Designing an antibody Fv against the endodeoxyribonuclease RusA

The site on the crossover junction endodeoxyribonuclease RusA from Hyphomicrobiales poses a problem of mixed chemistry. Its strands carry leucine, valine and isoleucine next to lysines and acidic residues, and an adjoining loop, rich in alanine and glycine, offers backbone but few large side chains to grip. An antibody Fv has to cover the greasy parts without stranding the charged and polar groups between them.

Target sequence: MLKLDLPFPPSVNGLYRNGGMKKGRHRTARYKAWVREASLCVGEVHRKAMSAYSLLIVLKRPDRRMRDLGNYEKAISDLLVSHGVVRDDSDCCSLMMKWHDAMDGAGMVSSPTGASCVVSECLVIVQQEPTDRSSLS

Starting Fv: VH: QVQLVQSGAEVKKPGASVKLSCKASGYTFTSYSMNWVRQAPGQGLEWIGRINPKSGSTSYAQKFQGRATLTADESTSTAYMELSSLRSEDTAVYFCARGSDEIYDLAFAYWGQGTLVTVSS VL: DIQMTQSPSSLSASVGDRVTITCRASQSSEGFLNWYQQKPGKAPKLLIYAAAFLQSGVPSRFSGSGSGTDFTLTISSLQPEDFATYYCQQEDDGRFTFGQGTKVEIK

All structures and outcomes here are computed, and each change in binding reflects how a predictive model judges the variant's interface, with nothing measured. Residues are numbered sequentially along each chain, without an antibody numbering scheme.

In the starting model, heavy-chain CDR-H3 lies against the target loop around His100 to Met103 and reaches Lys3 and Leu123 on the strands. Light-chain CDR-L2 sits over target Leu56, Ile125 and Gln127. This design is the current lead until a candidate improves on it.

1. Light-chain p.Phe53Val has a predicted effect that is unfavorable for binding. In CDR-L2, the phenylalanine spreads across target Ser54, Leu55, Leu56, Ile125 and Gln127, whereas the valine variant cannot be placed on the target with confidence. Valine is still hydrophobic, so the likely problem is that a short, branched side chain cannot span the patch the ring covers. Phenylalanine stays.

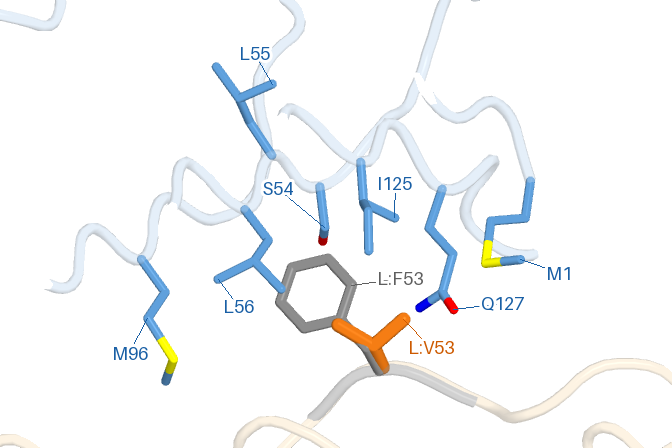
Light-chain p.Phe53Val is laid onto the earlier design's pose near target Leu56, Ile125 and Gln127, with the old side chain gray, the new one orange and target residues blue. The close-ups each come from a single predicted structure, whose polar contacts are dashed; some don't hold up in repeat predictions, and the text doesn't count them.

2. One would expect the heavy-chain p.Ile103Tyr variant to bind the target more tightly than the current lead. The CDR-H3 isoleucine touches target Ala102, Val109 and Ser120 and makes a main-chain hydrogen bond with Met103. Tyrosine keeps only Val109 from that set and extends to Ala106 and Gly107, while neighboring heavy-chain Tyr104 loses its packing against target His100. A flat ring may suit a stretch of loop with so little side chain in the way, although the contacts show a trade more than an obvious gain. This candidate becomes the current lead.

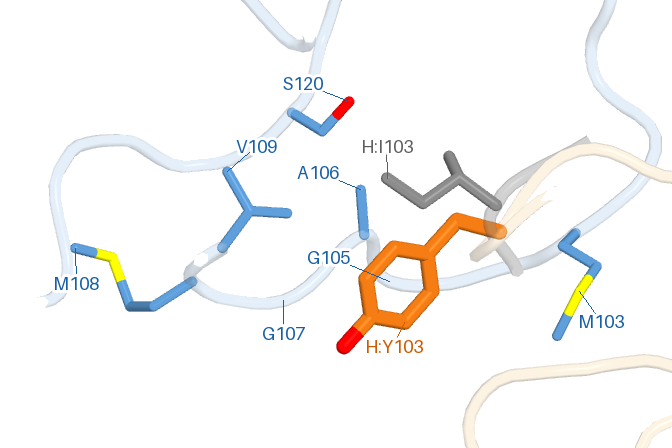
Heavy-chain p.Ile103Tyr is shown with target Met103, Ala106, Gly107 and Val109.

3. With heavy-chain p.Lys54Arg installed, the Fv is predicted to be a roughly equivalent binder. The CDR-H2 lysine only grazes target Gly105, and arginine forms a hydrogen bond to the backbone of Ala106. The charge is unchanged, and a bond at the rim of an interface probably offers little more than water already does. The change is not kept.

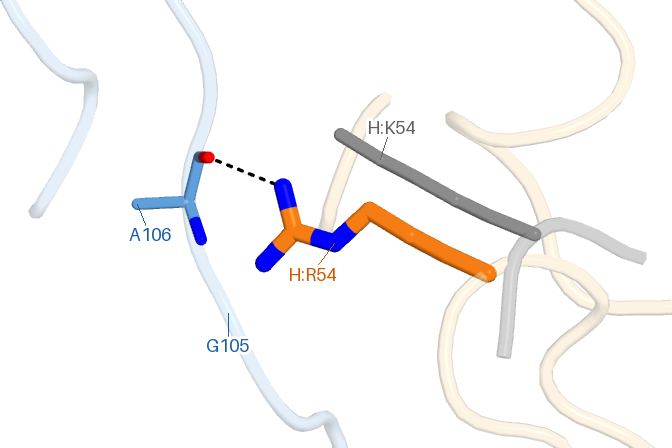
Heavy-chain p.Lys54Arg is shown beside target Gly105 and Ala106.

4. For the variant combining heavy-chain p.Ser55Tyr and p.Asp101Asn with light-chain p.Tyr49Arg, predicted affinity falls sharply. No reliable pose emerges, so only the old contacts can guide us. Heavy-chain Ser55 in CDR-H2 merely brushes target Asp104, but heavy-chain Asp101 in CDR-H3 forms a salt bridge with target Lys3 and packs against Leu123. Light-chain Tyr49, a framework residue, rests on target Met1 and Ile125. Neutralizing the salt bridge and putting a charge on a greasy patch could each be costly, and this candidate cannot apportion the blame. All three changes are dropped.

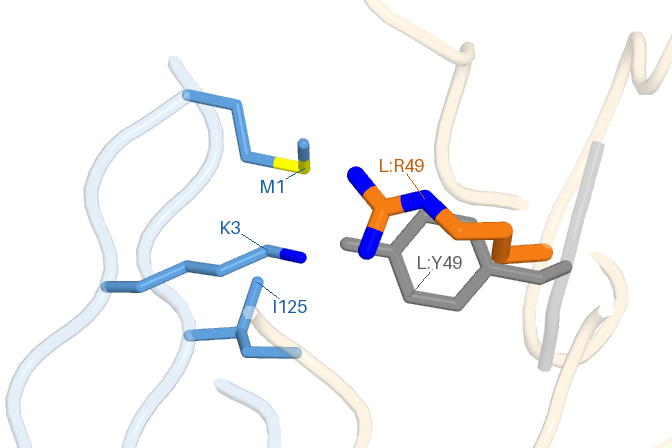
Light-chain p.Tyr49Arg is laid onto the earlier design's pose with target Met1, Lys3 and Ile125.

5. Heavy-chain p.Asn52Leu, p.Ser55Leu and p.Asp101Glu together are computed to be about neutral for binding. In CDR-H2, Leu52 keeps the asparagine's contact with target Met103, and both new leucines pack against target Asp104. Glutamate preserves the salt bridge to target Lys3 and the contact with Leu123. Elsewhere, CDR-H3 gains contacts with target His100 and the Leu123 backbone, but heavy-chain Tyr103 leaves target Val109 and light-chain Glu30 loses a backbone hydrogen bond to target Lys98. The longer acid appears tolerable, at least in this company. The current lead stands.

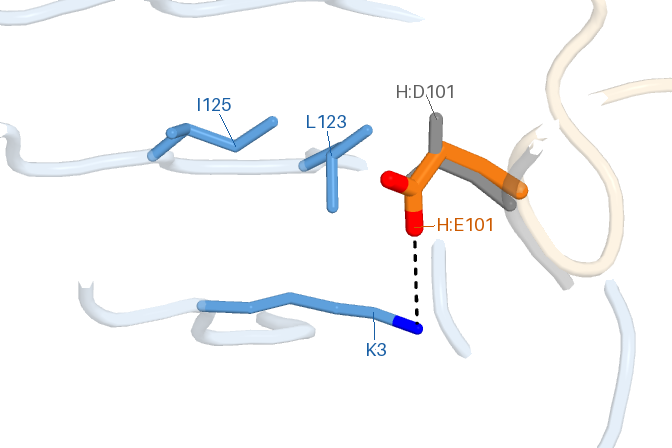
Heavy-chain p.Asp101Glu is shown with target Lys3, Leu123 and Ile125.

6. One would expect the light-chain p.Ser29Tyr variant to bind more weakly than the current lead. The CDR-L1 serine makes only glancing contact with target Lys98, and tyrosine finds no consistent partner. So small a loss hardly explains the result, though the bulky ring might disturb its own loop. Serine is retained.

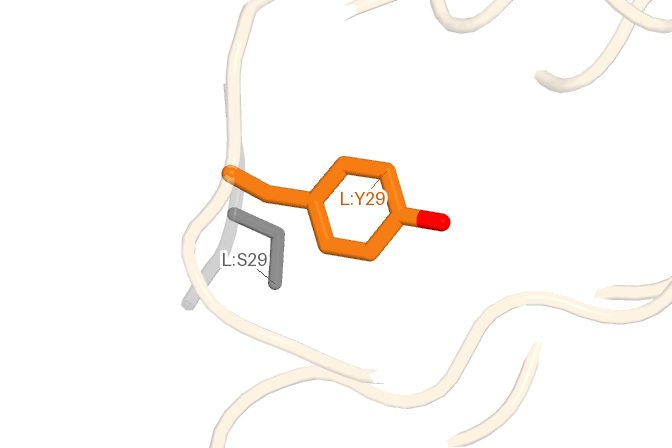
Light-chain p.Ser29Tyr is shown with no target residue close enough to be drawn.

7. With heavy-chain p.Ala107Tyr installed, the Fv is predicted to be a superior binder. This CDR-H3 alanine has no steady contact with the target, whereas tyrosine reaches Met1 and Ile125. The pose shifts, so that heavy-chain Ser31 and Tyr32 engage target Lys3 and heavy-chain Ser57 hydrogen-bonds to target Asp104. In exchange, light-chain Tyr49 leaves target Ile125, and light-chain Gly31 and Ala52 lose backbone hydrogen bonds to target Lys98 and Gln127, respectively. The ring plausibly covers hydrophobic surface that a methyl group cannot reach, though the new pose may contribute too. The current lead now carries heavy-chain Tyr103 and Tyr107.

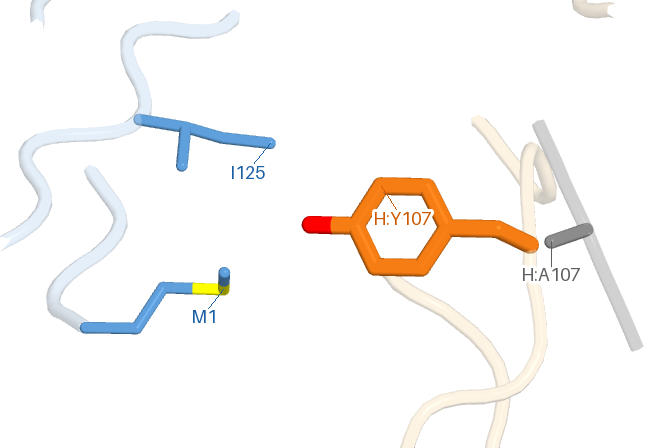
Heavy-chain p.Ala107Tyr is shown with target Met1 and Ile125.

8. For the light-chain p.Ala52Asn variant, modelled affinity drops far below that of the current lead. The alanine has no persistent target contact in this pose, yet replacing it leaves the complex without a convincing arrangement. The contacts do not account for this. Since it directly precedes light-chain Phe53, a larger polar residue may upset how CDR-L2 presents that ring. Alanine stays.

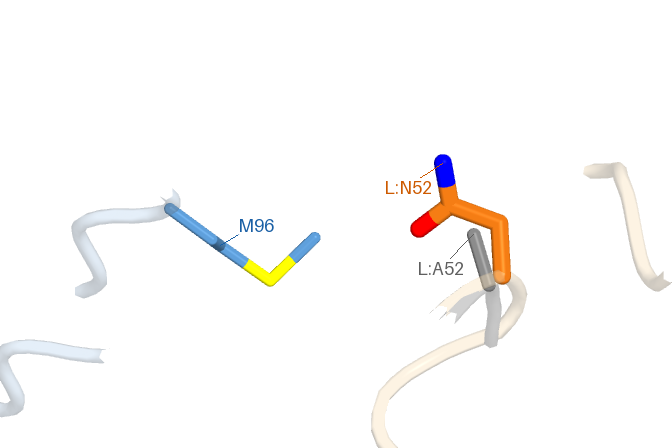
Light-chain p.Ala52Asn is laid onto the earlier design's pose near target Met96.

9. Heavy-chain p.Ser31Asp, p.Glu102Pro and p.Tyr103Val have a combined predicted effect that is unfavorable for binding. In CDR-H1, aspartate keeps the serine's backbone hydrogen bond to target Lys3. In CDR-H3, proline gives up the glutamate's salt bridge with target Lys3, escapes its close approach to the like-charged Asp5, and only skims Lys3 and Met103. Tyr103 in the current lead touches target Asp5, Ala106 and Ser120 and again shares a main-chain hydrogen bond with Met103. Valine keeps that bond and Ser120, but swaps the other contacts for Ala102. Light-chain Phe53 gains packing on target Ser54 and Leu55, while heavy-chain Ser57 loses its bond to target Asp104. Valine's shorter reach is one possible cause, but no change is isolated, and the set is discarded.

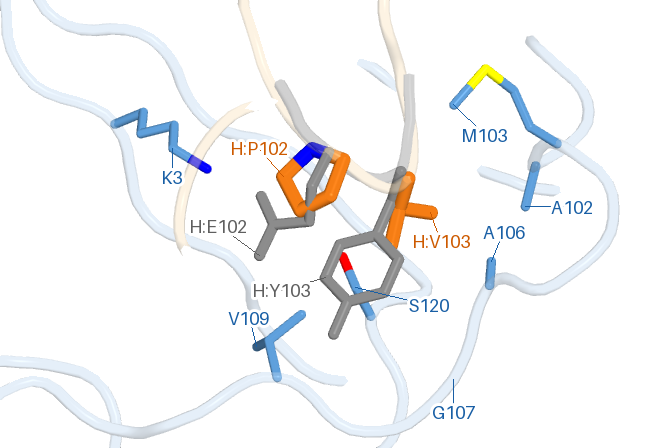
Heavy-chain p.Tyr103Val and p.Glu102Pro are shown with target Lys3, Ala102, Met103, Ala106 and Ser120.

10. One would expect the heavy-chain p.Asp101Thr variant to bind much more weakly than the current lead. Aspartate pairs with target Lys3 and packs against Leu123, although it also lies near the negative charge of Asp5. With threonine, no dependable pose is found. Relief from that repulsion apparently does not pay for the lost salt bridge, and a hydroxyl seems a poor substitute for a carboxylate. Aspartate is kept.

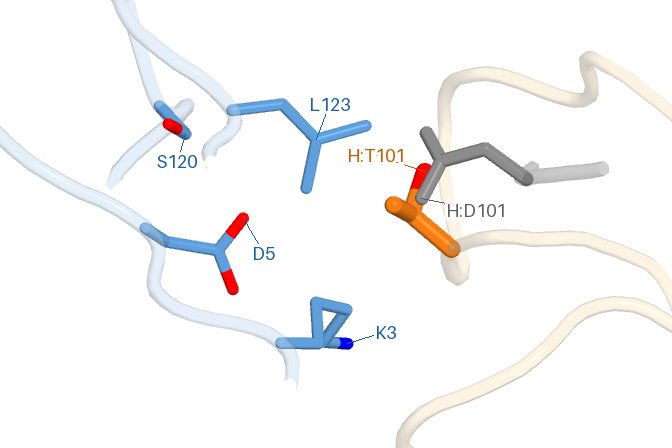
Heavy-chain p.Asp101Thr is shown with target Lys3, Asp5 and Leu123.

11. With light-chain p.Leu54Asp, p.Ser56Ala and p.Asp93Glu installed, the Fv is predicted to be a greatly inferior binder. In the current lead, light-chain Leu54 and Ser56 of CDR-L2 both make backbone hydrogen bonds with target Gln127, and the serine also packs against it. Light-chain Asp93 in CDR-L3 sits near another acid, target Asp101. The variant has no trustworthy pose. Backbone bonds can survive a substitution in principle, so exchanging leucine for a charge may act by reshaping CDR-L2, while glutamate leaves the like-charge pairing unresolved. Their separate effects are unknown, and none is carried forward.

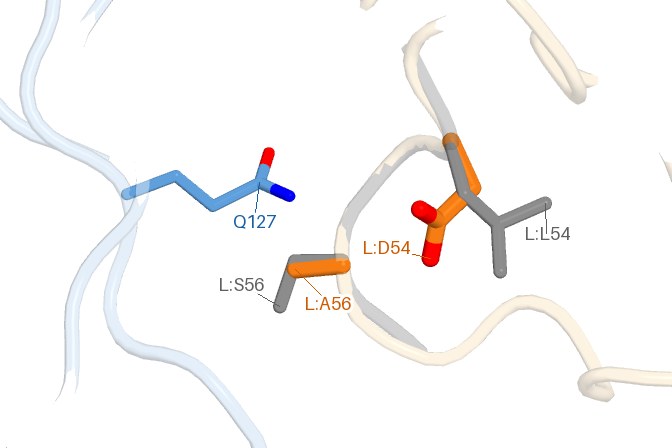
Light-chain p.Leu54Asp and p.Ser56Ala are laid onto the earlier design's pose beside target Gln127.

12. For the heavy-chain p.Tyr103Leu variant, predicted affinity stays about level with the current lead. Leucine keeps the main-chain hydrogen bond with target Met103 and touches Gly107 in place of Asp5, Ala106 and Ser120. Light-chain Phe53 picks up target Leu55, and heavy-chain Tyr104 loses target Val58. An aromatic ring is therefore not essential in this background. Isoleucine and valine, both present in designs that fare worse, branch right next to the backbone, so shape may matter more than aromaticity. Tyrosine remains.

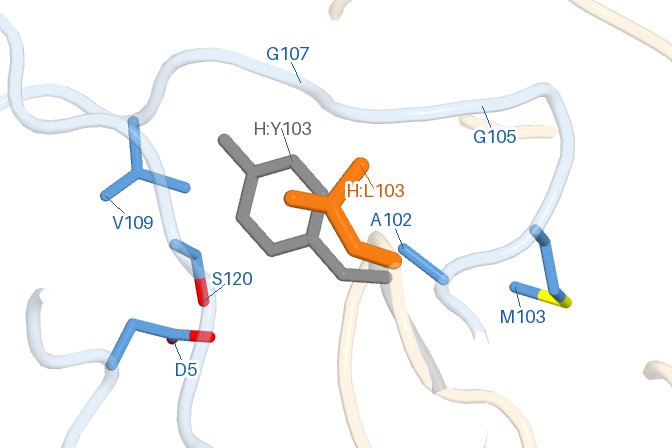
Heavy-chain p.Tyr103Leu is shown with target Asp5, Met103, Gly107 and Ser120.

13. Heavy-chain p.Asp101Leu is computed to be strongly unfavorable for binding. Leucine might in principle replace the aspartate's packing against target Leu123, but it cannot pair with Lys3, and the model settles on no credible complex. Threonine, leucine and the asparagine-containing combination all lose heavily, while the glutamate-containing one holds level. The simplest inference is that this position needs a negative charge, and aspartate stays.

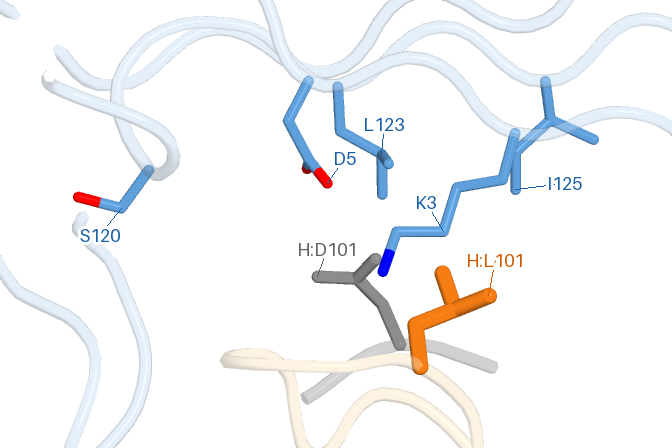
Heavy-chain p.Asp101Leu is shown with target Lys3, Asp5, Leu123 and Ile125.

14. One would expect the heavy-chain p.Ser31Tyr variant to bind far more weakly than the current lead. The CDR-H1 serine makes a backbone hydrogen bond to target Lys3, and with tyrosine the docking becomes uncertain. The smaller aspartate preserves that bond in candidate 9, so bulk may be the difficulty, though there is no firm pose to show a clash. Serine is retained.

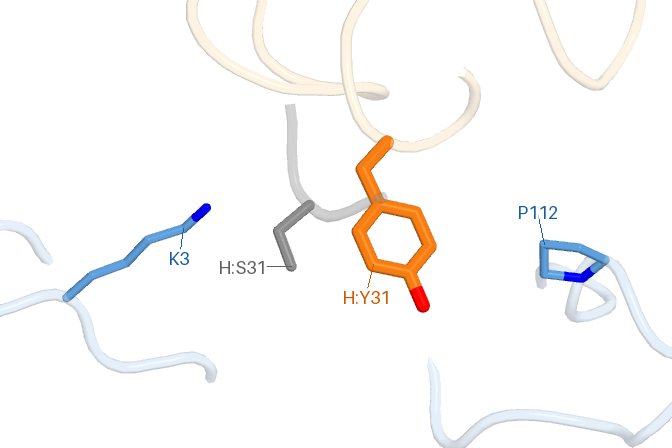
Heavy-chain p.Ser31Tyr is shown with target Lys3 and Pro112.

15. With heavy-chain p.Ser33Ala and p.Glu102Pro and light-chain p.Gly31Ser installed, the Fv is predicted to be a superior binder. Heavy-chain Ser33 in CDR-H1 has no steady contact in the current lead, whereas alanine packs against target Met103. Proline removes both the salt bridge to target Lys3 and the repulsion from Asp5, and just grazes Val109. In CDR-L1, serine loses the glycine's faint contacts with target Lys98 and His100. The pose shifts: heavy-chain Asn52 packs on target Met103 and hydrogen-bonds to the Asp104 backbone, and heavy-chain Tyr103 gains a backbone hydrogen bond with target Lys60. Heavy-chain Ser31 and Tyr32 release target Lys3, and heavy-chain Ser57 releases target Asp104. A methyl group suits methionine, and proline may stiffen CDR-H3, but proline also appears in the unfavorable candidate 9, and credit belongs only to the combination. All three changes are kept.

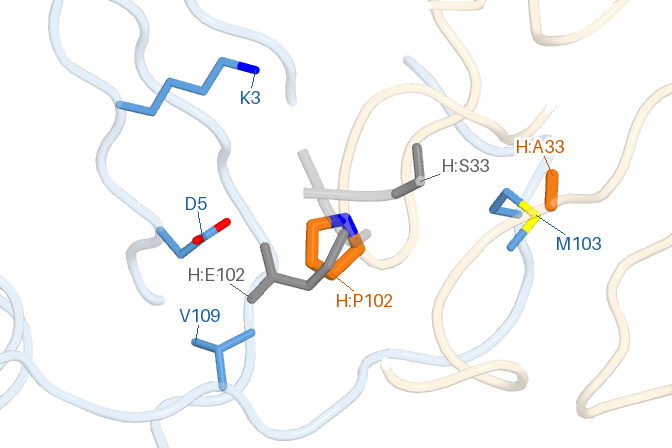
Heavy-chain p.Glu102Pro and p.Ser33Ala are shown with target Lys3, Asp5, Met103 and Val109.

Candidate 15 is the best design overall, carrying heavy-chain p.Ser33Ala, p.Glu102Pro, p.Ile103Tyr and p.Ala107Tyr with light-chain p.Gly31Ser. It is predicted to bind far better than the starting Fv, although its modelled interface is only moderately confident.

Final Fv: VH: QVQLVQSGAEVKKPGASVKLSCKASGYTFTSYAMNWVRQAPGQGLEWIGRINPKSGSTSYAQKFQGRATLTADESTSTAYMELSSLRSEDTAVYFCARGSDPYYDLYFAYWGQGTLVTVSS VL: DIQMTQSPSSLSASVGDRVTITCRASQSSESFLNWYQQKPGKAPKLLIYAAAFLQSGVPSRFSGSGSGTDFTLTISSLQPEDFATYYCQQEDDGRFTFGQGTKVEIK

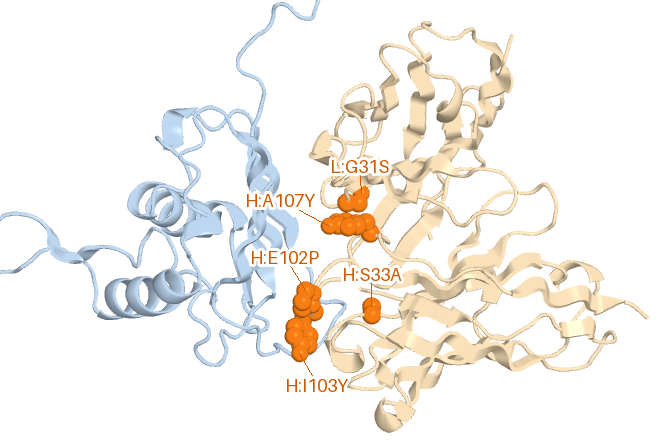
The whole final complex is shown with the target pale blue, the binder pale orange and the side chains that differ from the start as orange spheres.

Above all, the predictions favor an acid at heavy-chain 101, paired with target Lys3, and a broad hydrophobic ring at light-chain 53, over target Leu56 and Ile125. They also favor substantial side chains along CDR-H3. Heavy-chain 103 takes tyrosine or leucine against the target's glycine-rich loop, and heavy-chain 107 prefers tyrosine to alanine, its ring first covering target Met1 and Ile125 and, in the final pose, the residue hydrogen-bonding to Lys3. Heavy-chain Tyr104 and Leu106 cover target Val58 and His100, though neither is tested by substitution. Heavy-chain Ala33 and Asn52 meet target Met103 in the best model, where the second salt bridge to Lys3, from heavy-chain 102, is dispensable.

The predictions argue against neutralizing heavy-chain 101, shrinking light-chain 53 to valine, or putting asparagine at light-chain 52. They also disfavor tyrosine in place of the small serines at heavy-chain 31 and light-chain 29. Combinations that put a charge at light-chain 49 or 54 fare poorly, though those changes are never tested alone. Added bulk appears to pay only where the target offers a surface for it to lie against.